# Shaping a helical minibinder against the USG-1 protein homolog

A surface that mixes oily side chains, exposed backbone and charges of both signs poses a chemical problem: a binder must shield nonpolar groups from water without stranding the polar ones beside them. Here that surface belonged to the USG-1 protein homolog (usg) of Azotobacter vinelandii, and the binder was a helical miniprotein of 97 residues.

Target sequence: MSPAIDIAIVGATGTVGAAIVEILEERDFPVGQLHLLASPASAGKSVSFKGRNLRVKSIEAFDFAQVRLVFFAAGQAVTRQYASQARAAGCMLVDLSGALPLQQAPRVVAEVNPQVLEKLEAPCQVTSPASQVVALALALAPLRPLVRWRHLGVTACLPVSSLGREGVAELARQTTELLNGRPPKPRFFDRQIAFNLLGRVGDSDTAGHTGLERRLVEESRQVLDAPELKISVTCLMAPVFFGDSLSLAVQASQAIDPSAVRAALERAPGLELIEPDDCPTVIGDAVGQDVAYVGRVRTGVDDACELDLWIASDNVRKGSALNAVQLAELLIKQGR

Starting design: SEDQVMELFYRAMRIWFIALLLMRQGDKEGAIKKLEEAKKIFEEIKRLNPDDPEIKELVKKIDELIEEVKRGDPNALEKVKELLTELFRILYELEES

This is the structural model for those sequences.
Amino acid sequence: MSPAIDIAIVGATGTVGAAIVEILEERDFPVGQLHLLASPASAGKSVSFKGRNLRVKSIEAFDFAQVRLVFFAAGQAVTRQYASQARAAGCMLVDLSGALPLQQAPRVVAEVNPQVLEKLEAPCQVTSPASQVVALALALAPLRPLVRWRHLGVTACLPVSSLGREGVAELARQTTELLNGRPPKPRFFDRQIAFNLLGRVGDSDTAGHTGLERRLVEESRQVLDAPELKISVTCLMAPVFFGDSLSLAVQASQAIDPSAVRAALERAPGLELIEPDDCPTVIGDAVGQDVAYVGRVRTGVDDACELDLWIASDNVRKGSALNAVQLAELLIKQGR
Amino acid sequence: SEDQVMELFYRAMRIWFIALLLMRQGDKEGAIKKLEEAKKIFEEIKRLNPDDPEIKELVKKIDELIEEVKRGDPNALEKVKELLTELFRILYELEES
């Protein structure tokens, strides 16, 4: 039995932070004191944990010396502002925002590159990567022994929940407005998202790439241990409430054996391979599950060196909160 | 506050999607557990909006639906789907006010 550990969750009132609390309870994580932290505006709210109501505290007044483990489940600015204090207090950090540099807080997917945790200097800092990277790494890591990769193409269809509560509310509002014969009034998005697709998520830089697209490239290379892999990413906003959907195209240097690929995927941890004549969906398969779902596994139309596949995954649970808790579990098992 | 009610609604809707998935997979016990979790959240929403007749009616429908799922009513899955549409409508009205 692991000794209990005192924990802080930064961003505890958000969707991912709430999921971390739920998963800690579900998995019977050895929680000592649990400190739920948020902005001053969110302080005072109650969150249930193991039949007790815990009061959310303001992060501004919190002394990190009280805890050994901190989950950063808020935005990047919050991580940048408070991570140094937590580290100076000797805390292990599991960041979900991606604000910490790749060399300082490496990106780890529990089923893919857990050995990275063994090499970390105390106090350990680790990042649970973007939810789309968690999903693609689960599917692609089993395939690394089979082929030498040259290029990876990614189209990521993001749910509005990836932008938090306000994204969900706006999709709901616009959908209802349109069905009631009213013109939609965009408030959170700059245009209609209901019954539409937005081919960009966030602002583009001068070269035309968004921060999220660049993040997916960098994090995928690190998680897959493929620093020279060329990666093309498009992130689009779909009119979907929950769940990431990804189209992946892998170009290899040699012909790909589809039966070997399916065998590897079938045995892959954290992954469920769907029947060949079906396609996984977020609402039909992935949301609420502890695995990512993969299907539509086939070689290219005219290219035996190309492999195409589709992924559906829960962006909040497996893609974020669950992977983060799994990283914490691995750190505790190492005696850290 | 209105922000607190909206956050609770958002979380309850996600749990409702999970319950629907579990029912489609034939996991009756898992679905009931998730529906009970969602019910607790809707009861908190009702506590925060004690004079709202739509929220009172919603909680009543959820109670009735959970019992139908427990009994194995053949129409329970469709009713879980239909109630999700009602949740989206109520969320829209809460945001608009």

All structures and outcomes below were predicted by computer, and none was tested in the laboratory. Each design added swaps to the working design, meaning the best one found so far. Swaps always refer to binder residues.

## 1. D3E+Q4E

D3E+Q4E left the prediction as poor as at the start. The swaps lengthened one acidic side chain and added another early in helix 1. Neither version could be placed reliably on the target, so there were no contacts to compare.

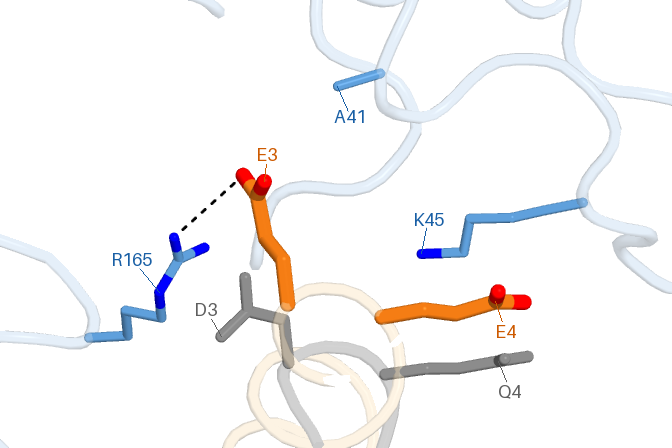
D3E+Q4E near target A41, K45 and R165, with old side chains in gray, new ones in orange and target residues in blue. Throughout, dashed lines are the polar contacts of just the one model drawn; some don't hold up in repeat predictions, and the text doesn't count them.

## 2. R14H+F17E+L21D

R14H+F17E+L21D fared just as poorly in silico as the starting design. Two hydrophobic side chains on helix 1 became acids and an arginine became histidine, but the binder's position remained unresolved.

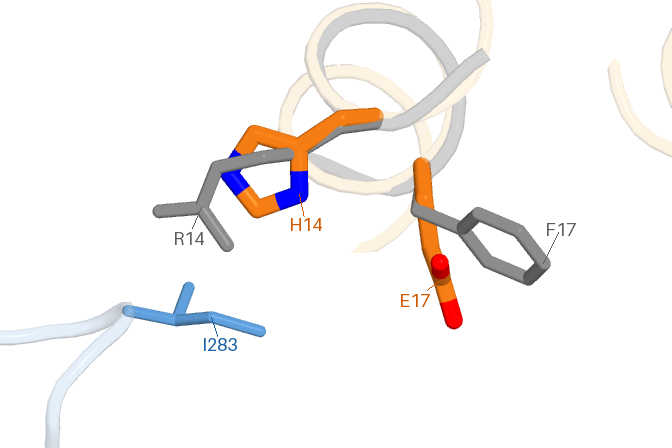
R14H and F17E near target I283, with the old binder overlaid on the new pose.

## 3. K81E

K81E made no difference to the predicted outcome. Reversing this charge on helix 4 was not enough to define a binding mode.

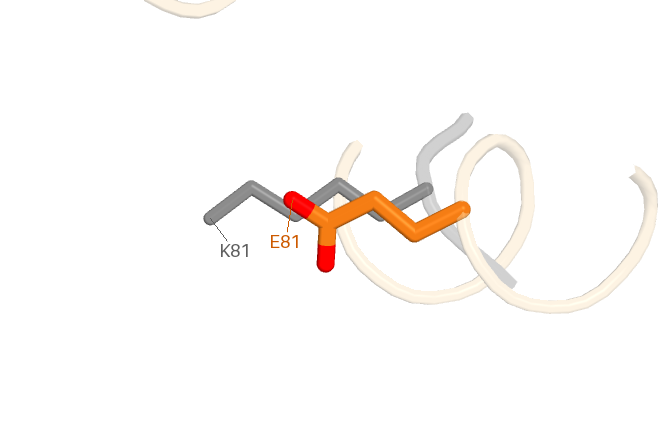
K81E, with no target residue close enough to draw.

## 4. Y10R+R14M+I18L+Y92Q

The predicted effect of Y10R+R14M+I18L+Y92Q was neutral. Removing two aromatic rings and shifting a positive charge along helix 1 produced no dependable complex, and the starting sequence remained the working design.

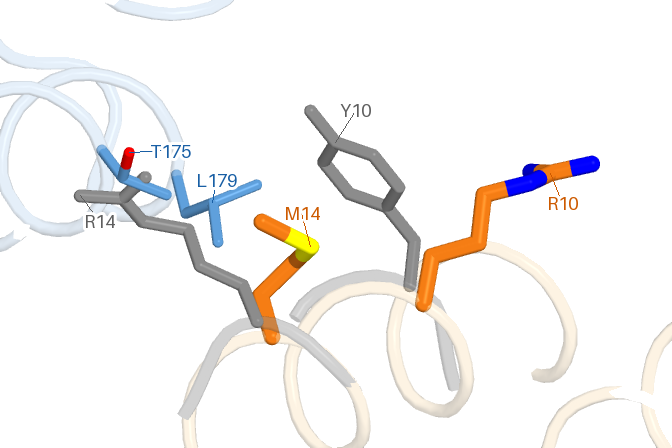
R14M and Y10R near target T175 and L179, with the old binder overlaid on the new pose.

## 5. M13L+L20F+L21R+K81E

M13L+L20F+L21R+K81E outperformed the start in silico and became the working design. Its placement was still uncertain, so contacts could not explain the gain. K81E had done nothing alone, which suggested a contribution from the helix 1 swaps without singling out any of them.

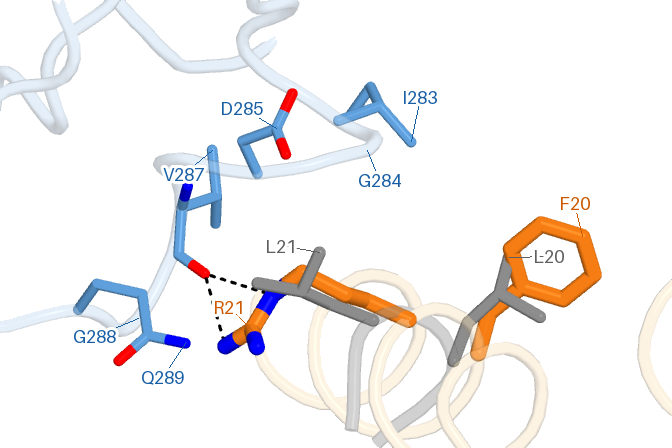
L21R and L20F near target I283, G284, D285, V287, G288 and Q289.

## 6. R11Y+L22K+E37R

With R11Y+L22K+E37R, predicted affinity fell, and the swaps were dropped. Each altered a charge, but with no trustworthy model of either complex, the cause stayed unknown.

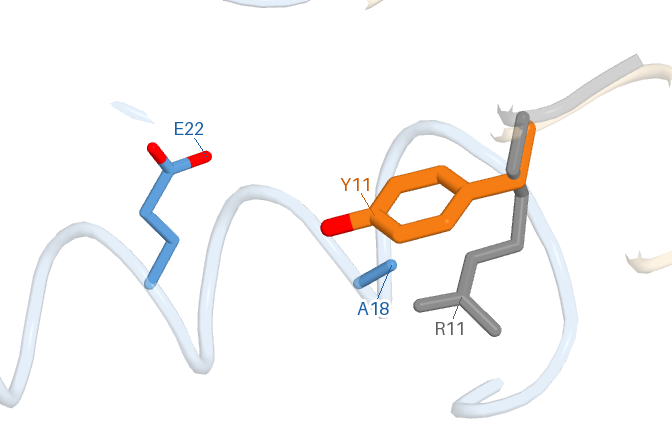
R11Y near target A18 and E22.

## 7. I45F+R89E

I45F+R89E had a large positive predicted effect, and both swaps were carried forward. The binder now took a well-defined position, although neither new side chain touched the target consistently. An acid in place of arginine on helix 4 may have suited the target's basic R173, R182 and R187, but this design could not separate the two swaps.

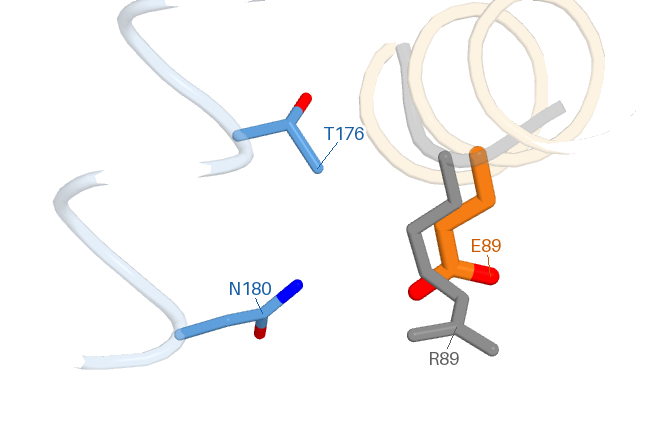
R89E near target T176 and N180.

## 8. A12F

A12F underperformed in silico and was discarded. Neither alanine nor phenylalanine made lasting target contact here. Elsewhere, binder R21 gained packing against target D285 and Q289, and binder F88 gained a backbone hydrogen bond with target T176, while binder E95 lost its salt bridge to target R187. The bulky ring may have disturbed the binder's own helix packing.

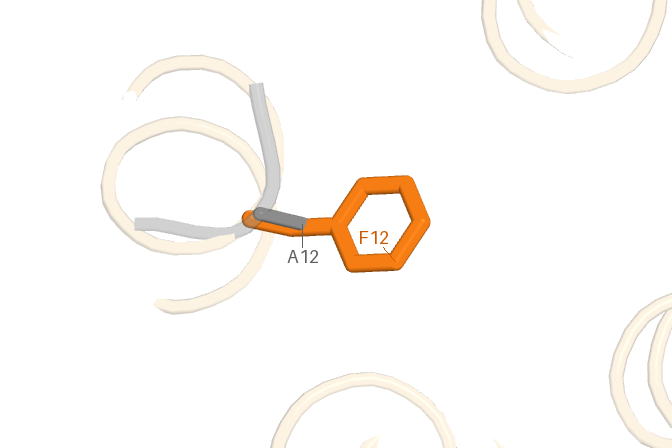
A12F, with no target residue within drawing distance.

## 9. F9T+R14Y

F9T+R14Y left predicted affinity about level and was not kept. Binder F9 had rested against target V168 and A172, which threonine only grazed. Binder R14 had lain against target F242 and formed a salt bridge with D314. Tyrosine kept the F242 contact, reached target V287, and hydrogen bonded to D314 and the G288 backbone. Gains at position 14 may have offset losses at position 9, though contacts shifted elsewhere too.

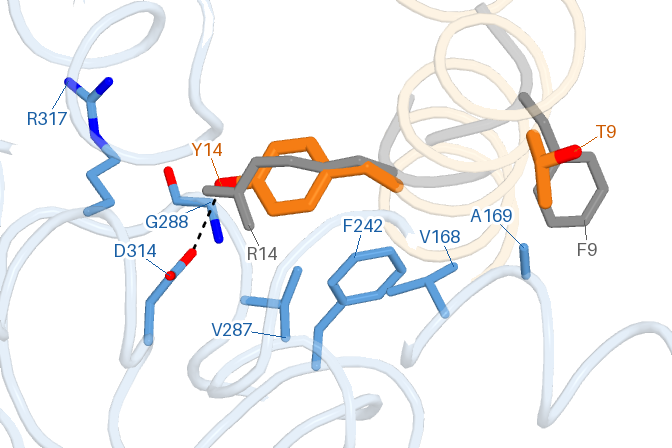
R14Y and F9T among target V168, A169, F242, V287, G288 and D314.

## 10. T85Y

T85Y had essentially no predicted effect, so threonine stayed. Neither side chain engaged the target steadily. Binder D3 gained a salt bridge to target R165, while binder R11 and E37 came near like charges on target K45 and E22, respectively. These indirect changes may have cancelled out.

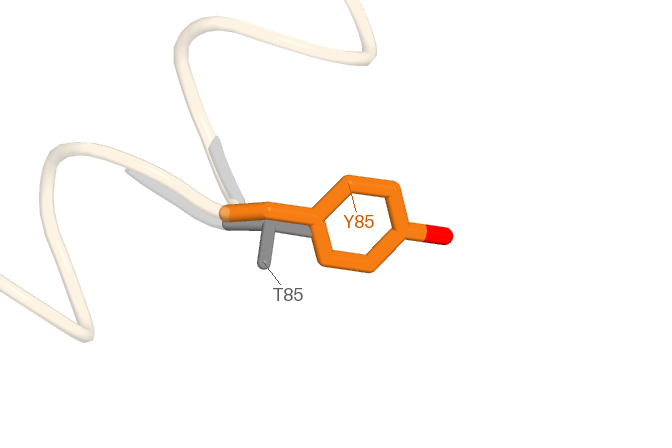
T85Y, with no target residue near enough to show.

## 11. M6W+F45I+E95M

Predicted affinity fell sharply with M6W+F45I+E95M, and the set was rejected. The binder no longer had a reliable placement. Its M6 had nestled against target R165, E166 and A169, and its E95 had paired with target R173 and R187, whereas F45 had made no consistent contact. Tryptophan may have been too bulky, or the lost salt bridges may have mattered, but no swap was isolated.

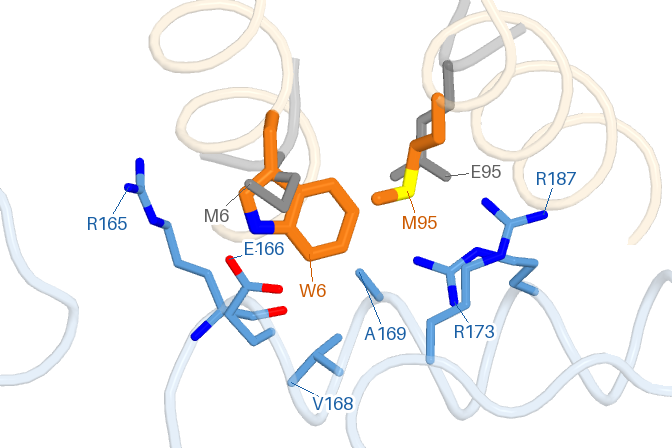
M6W and E95M near target R165, E166, A169, R173 and R187.

## 12. V5L+D52N+L91F

V5L+D52N+L91F raised predicted affinity and gave the new working design. Binder positions 5 and 52 lacked steady target contact before and after. F91, like the leucine it replaced, lay against target A169, whose small side chain plausibly left room for a ring. Binder R21 traded a hydrogen bond to the backbone of target D285 for packing against D285 and Q289, and binder E95 lost its bridge to target R187. The contacts did not reveal which swap helped.

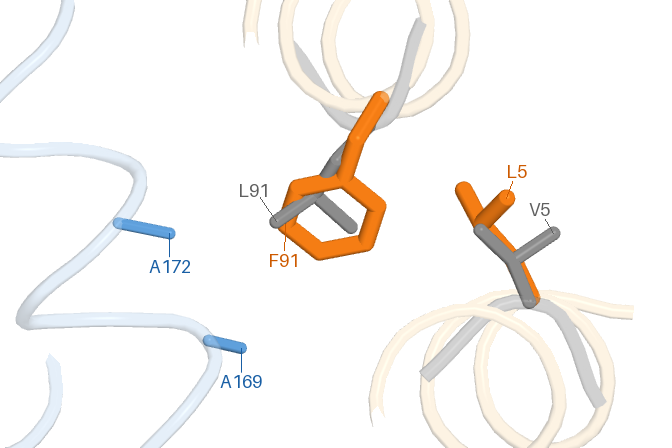
L91F and V5L near target A169 and A172.

## 13. E7M+F45I+D51S

E7M+F45I+D51S roughly matched the working design in silico and was set aside. Binder E7 had leaned on target R165, and methionine reached target T15 as well. Positions 45 and 51 made no persistent contact in either form. Added contacts elsewhere, including a salt bridge from binder E96 to target R182, brought no net benefit.

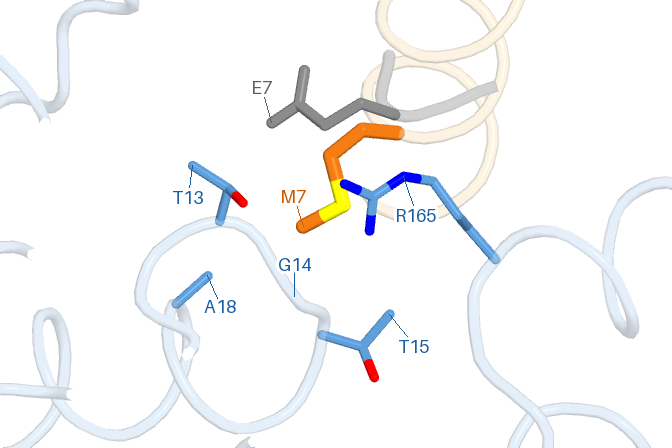
E7M near target T13, G14, T15, A18 and R165.

## 14. E7M+E95M

With E7M+E95M, predicted affinity hardly moved, and the working design stood. Binder M7 again spanned target T15 and R165, while position 95 exchanged its salt bridge with target R173 for a glancing touch. A small gain may have balanced a small loss. Tolerance of E95M here also suggested that it had not caused the collapse of design 11 alone.

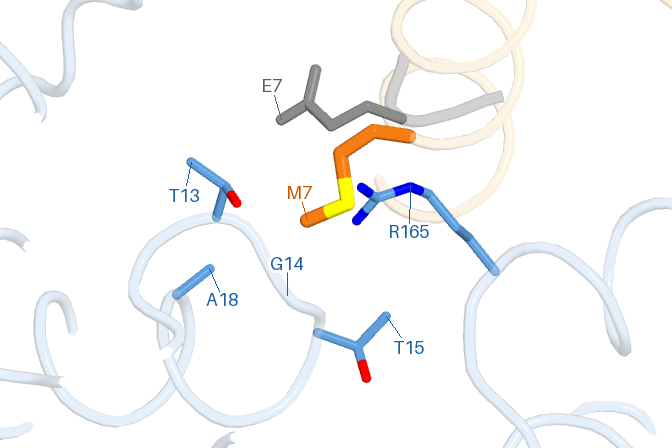
E7M beside target T15 and R165, with T13, G14 and A18 also drawn.

## 15. L13Y+F17V

The predicted effect of L13Y+F17V was strongly negative, and neither swap was retained. Tyrosine preserved the contacts of binder L13 with target F241 and F242. Binder F17 had covered both rings and target I283, but valine reached only I283 and V287. Binder M6, I18 and R21 also lost some packing. Uncovering the aromatic pair was a likely cause, although a larger, hydroxyl-bearing residue at position 13 could also have hurt.

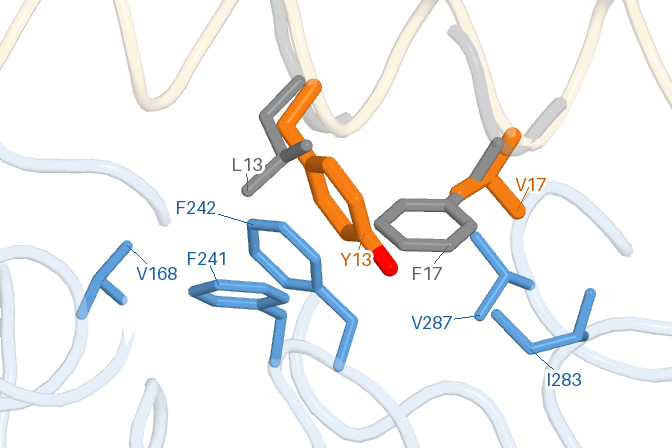
L13Y+F17V among target V168, F241, F242, I283 and V287.

## 16. E7M+F45I

E7M+F45I slightly outperformed the working design in silico and was adopted. Binder M7 added target T15 to the existing R165 contact, plausibly because its flexible nonpolar chain suited threonine's methyl group and arginine's aliphatic stem. Position 45 still had no stable contact, though an indirect contribution remained possible. Design 13 differed only by D51S, which may therefore have masked this small gain.

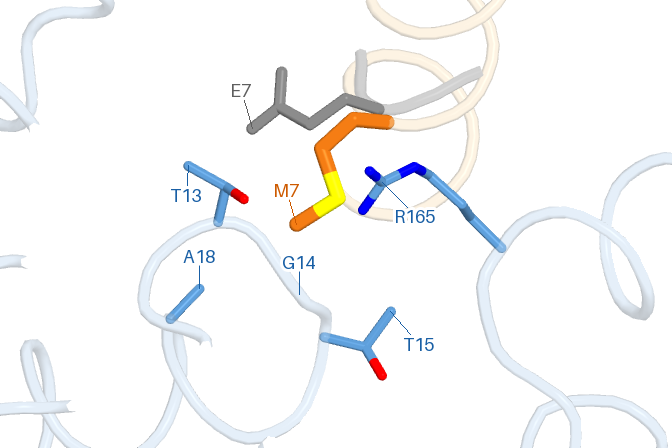
E7M with target T13, G14, T15, A18 and R165 around it.

## The resulting design

Design 16 was the best overall, with a predicted affinity far above that of the start and a confidently modelled interface. It carried V5L+E7M+M13L+L20F+L21R+D52N+K81E+R89E+L91F. Position 45 had returned to isoleucine without evident cost, hinting that R89E had been the more useful half of design 7.

Final sequence: SEDQLMMLFYRALRIWFIAFRLMRQGDKEGAIKKLEEAKKIFEEIKRLNPDNPEIKELVKKIDELIEEVKRGDPNALEKVEELLTELFEIFYELEES

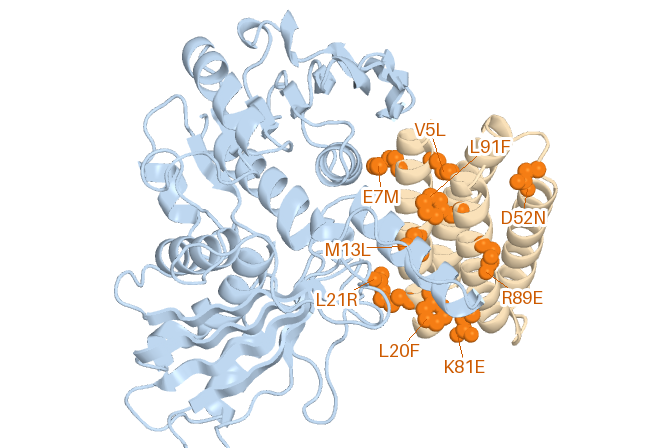
The whole final complex, with the target in pale blue, the binder in pale orange and side chains that differ from the start as orange spheres.

## What this target wants from a binder

The predictions favored a hydrophobic face built from binder helices 1 and 4. At its center, binder Y10, L13, F17 and F88 covered the target's F241 and F242 pair. The rings of binder F9 and F91 lay on the target helix bearing V168, A169 and A172, flexible methionines at binder positions 6 and 7 met target R165, and binder I18 rested on target V287 and G288.

Around that center, the models favored complementary polar groups. Binder D3 paired with target K45 and R165, binder E95 with target R173, and binder R14 with target D314. Binder E89 hydrogen bonded to target N180, while the long binder R21 reached the backbone of target V287. Binder Y92 packed along target R173, T176 and E177. These roles came from the modelled structure, and none was tested by a single swap.

Positions 9, 14 and 95 tolerated change in some combinations. The predictions argued against a bulky ring at position 12, against R11Y+L22K+E37R, and most strongly against the sets that put tryptophan at position 6 or combined tyrosine at 13 with a short side chain at 17, which left the target's aromatic pair less covered.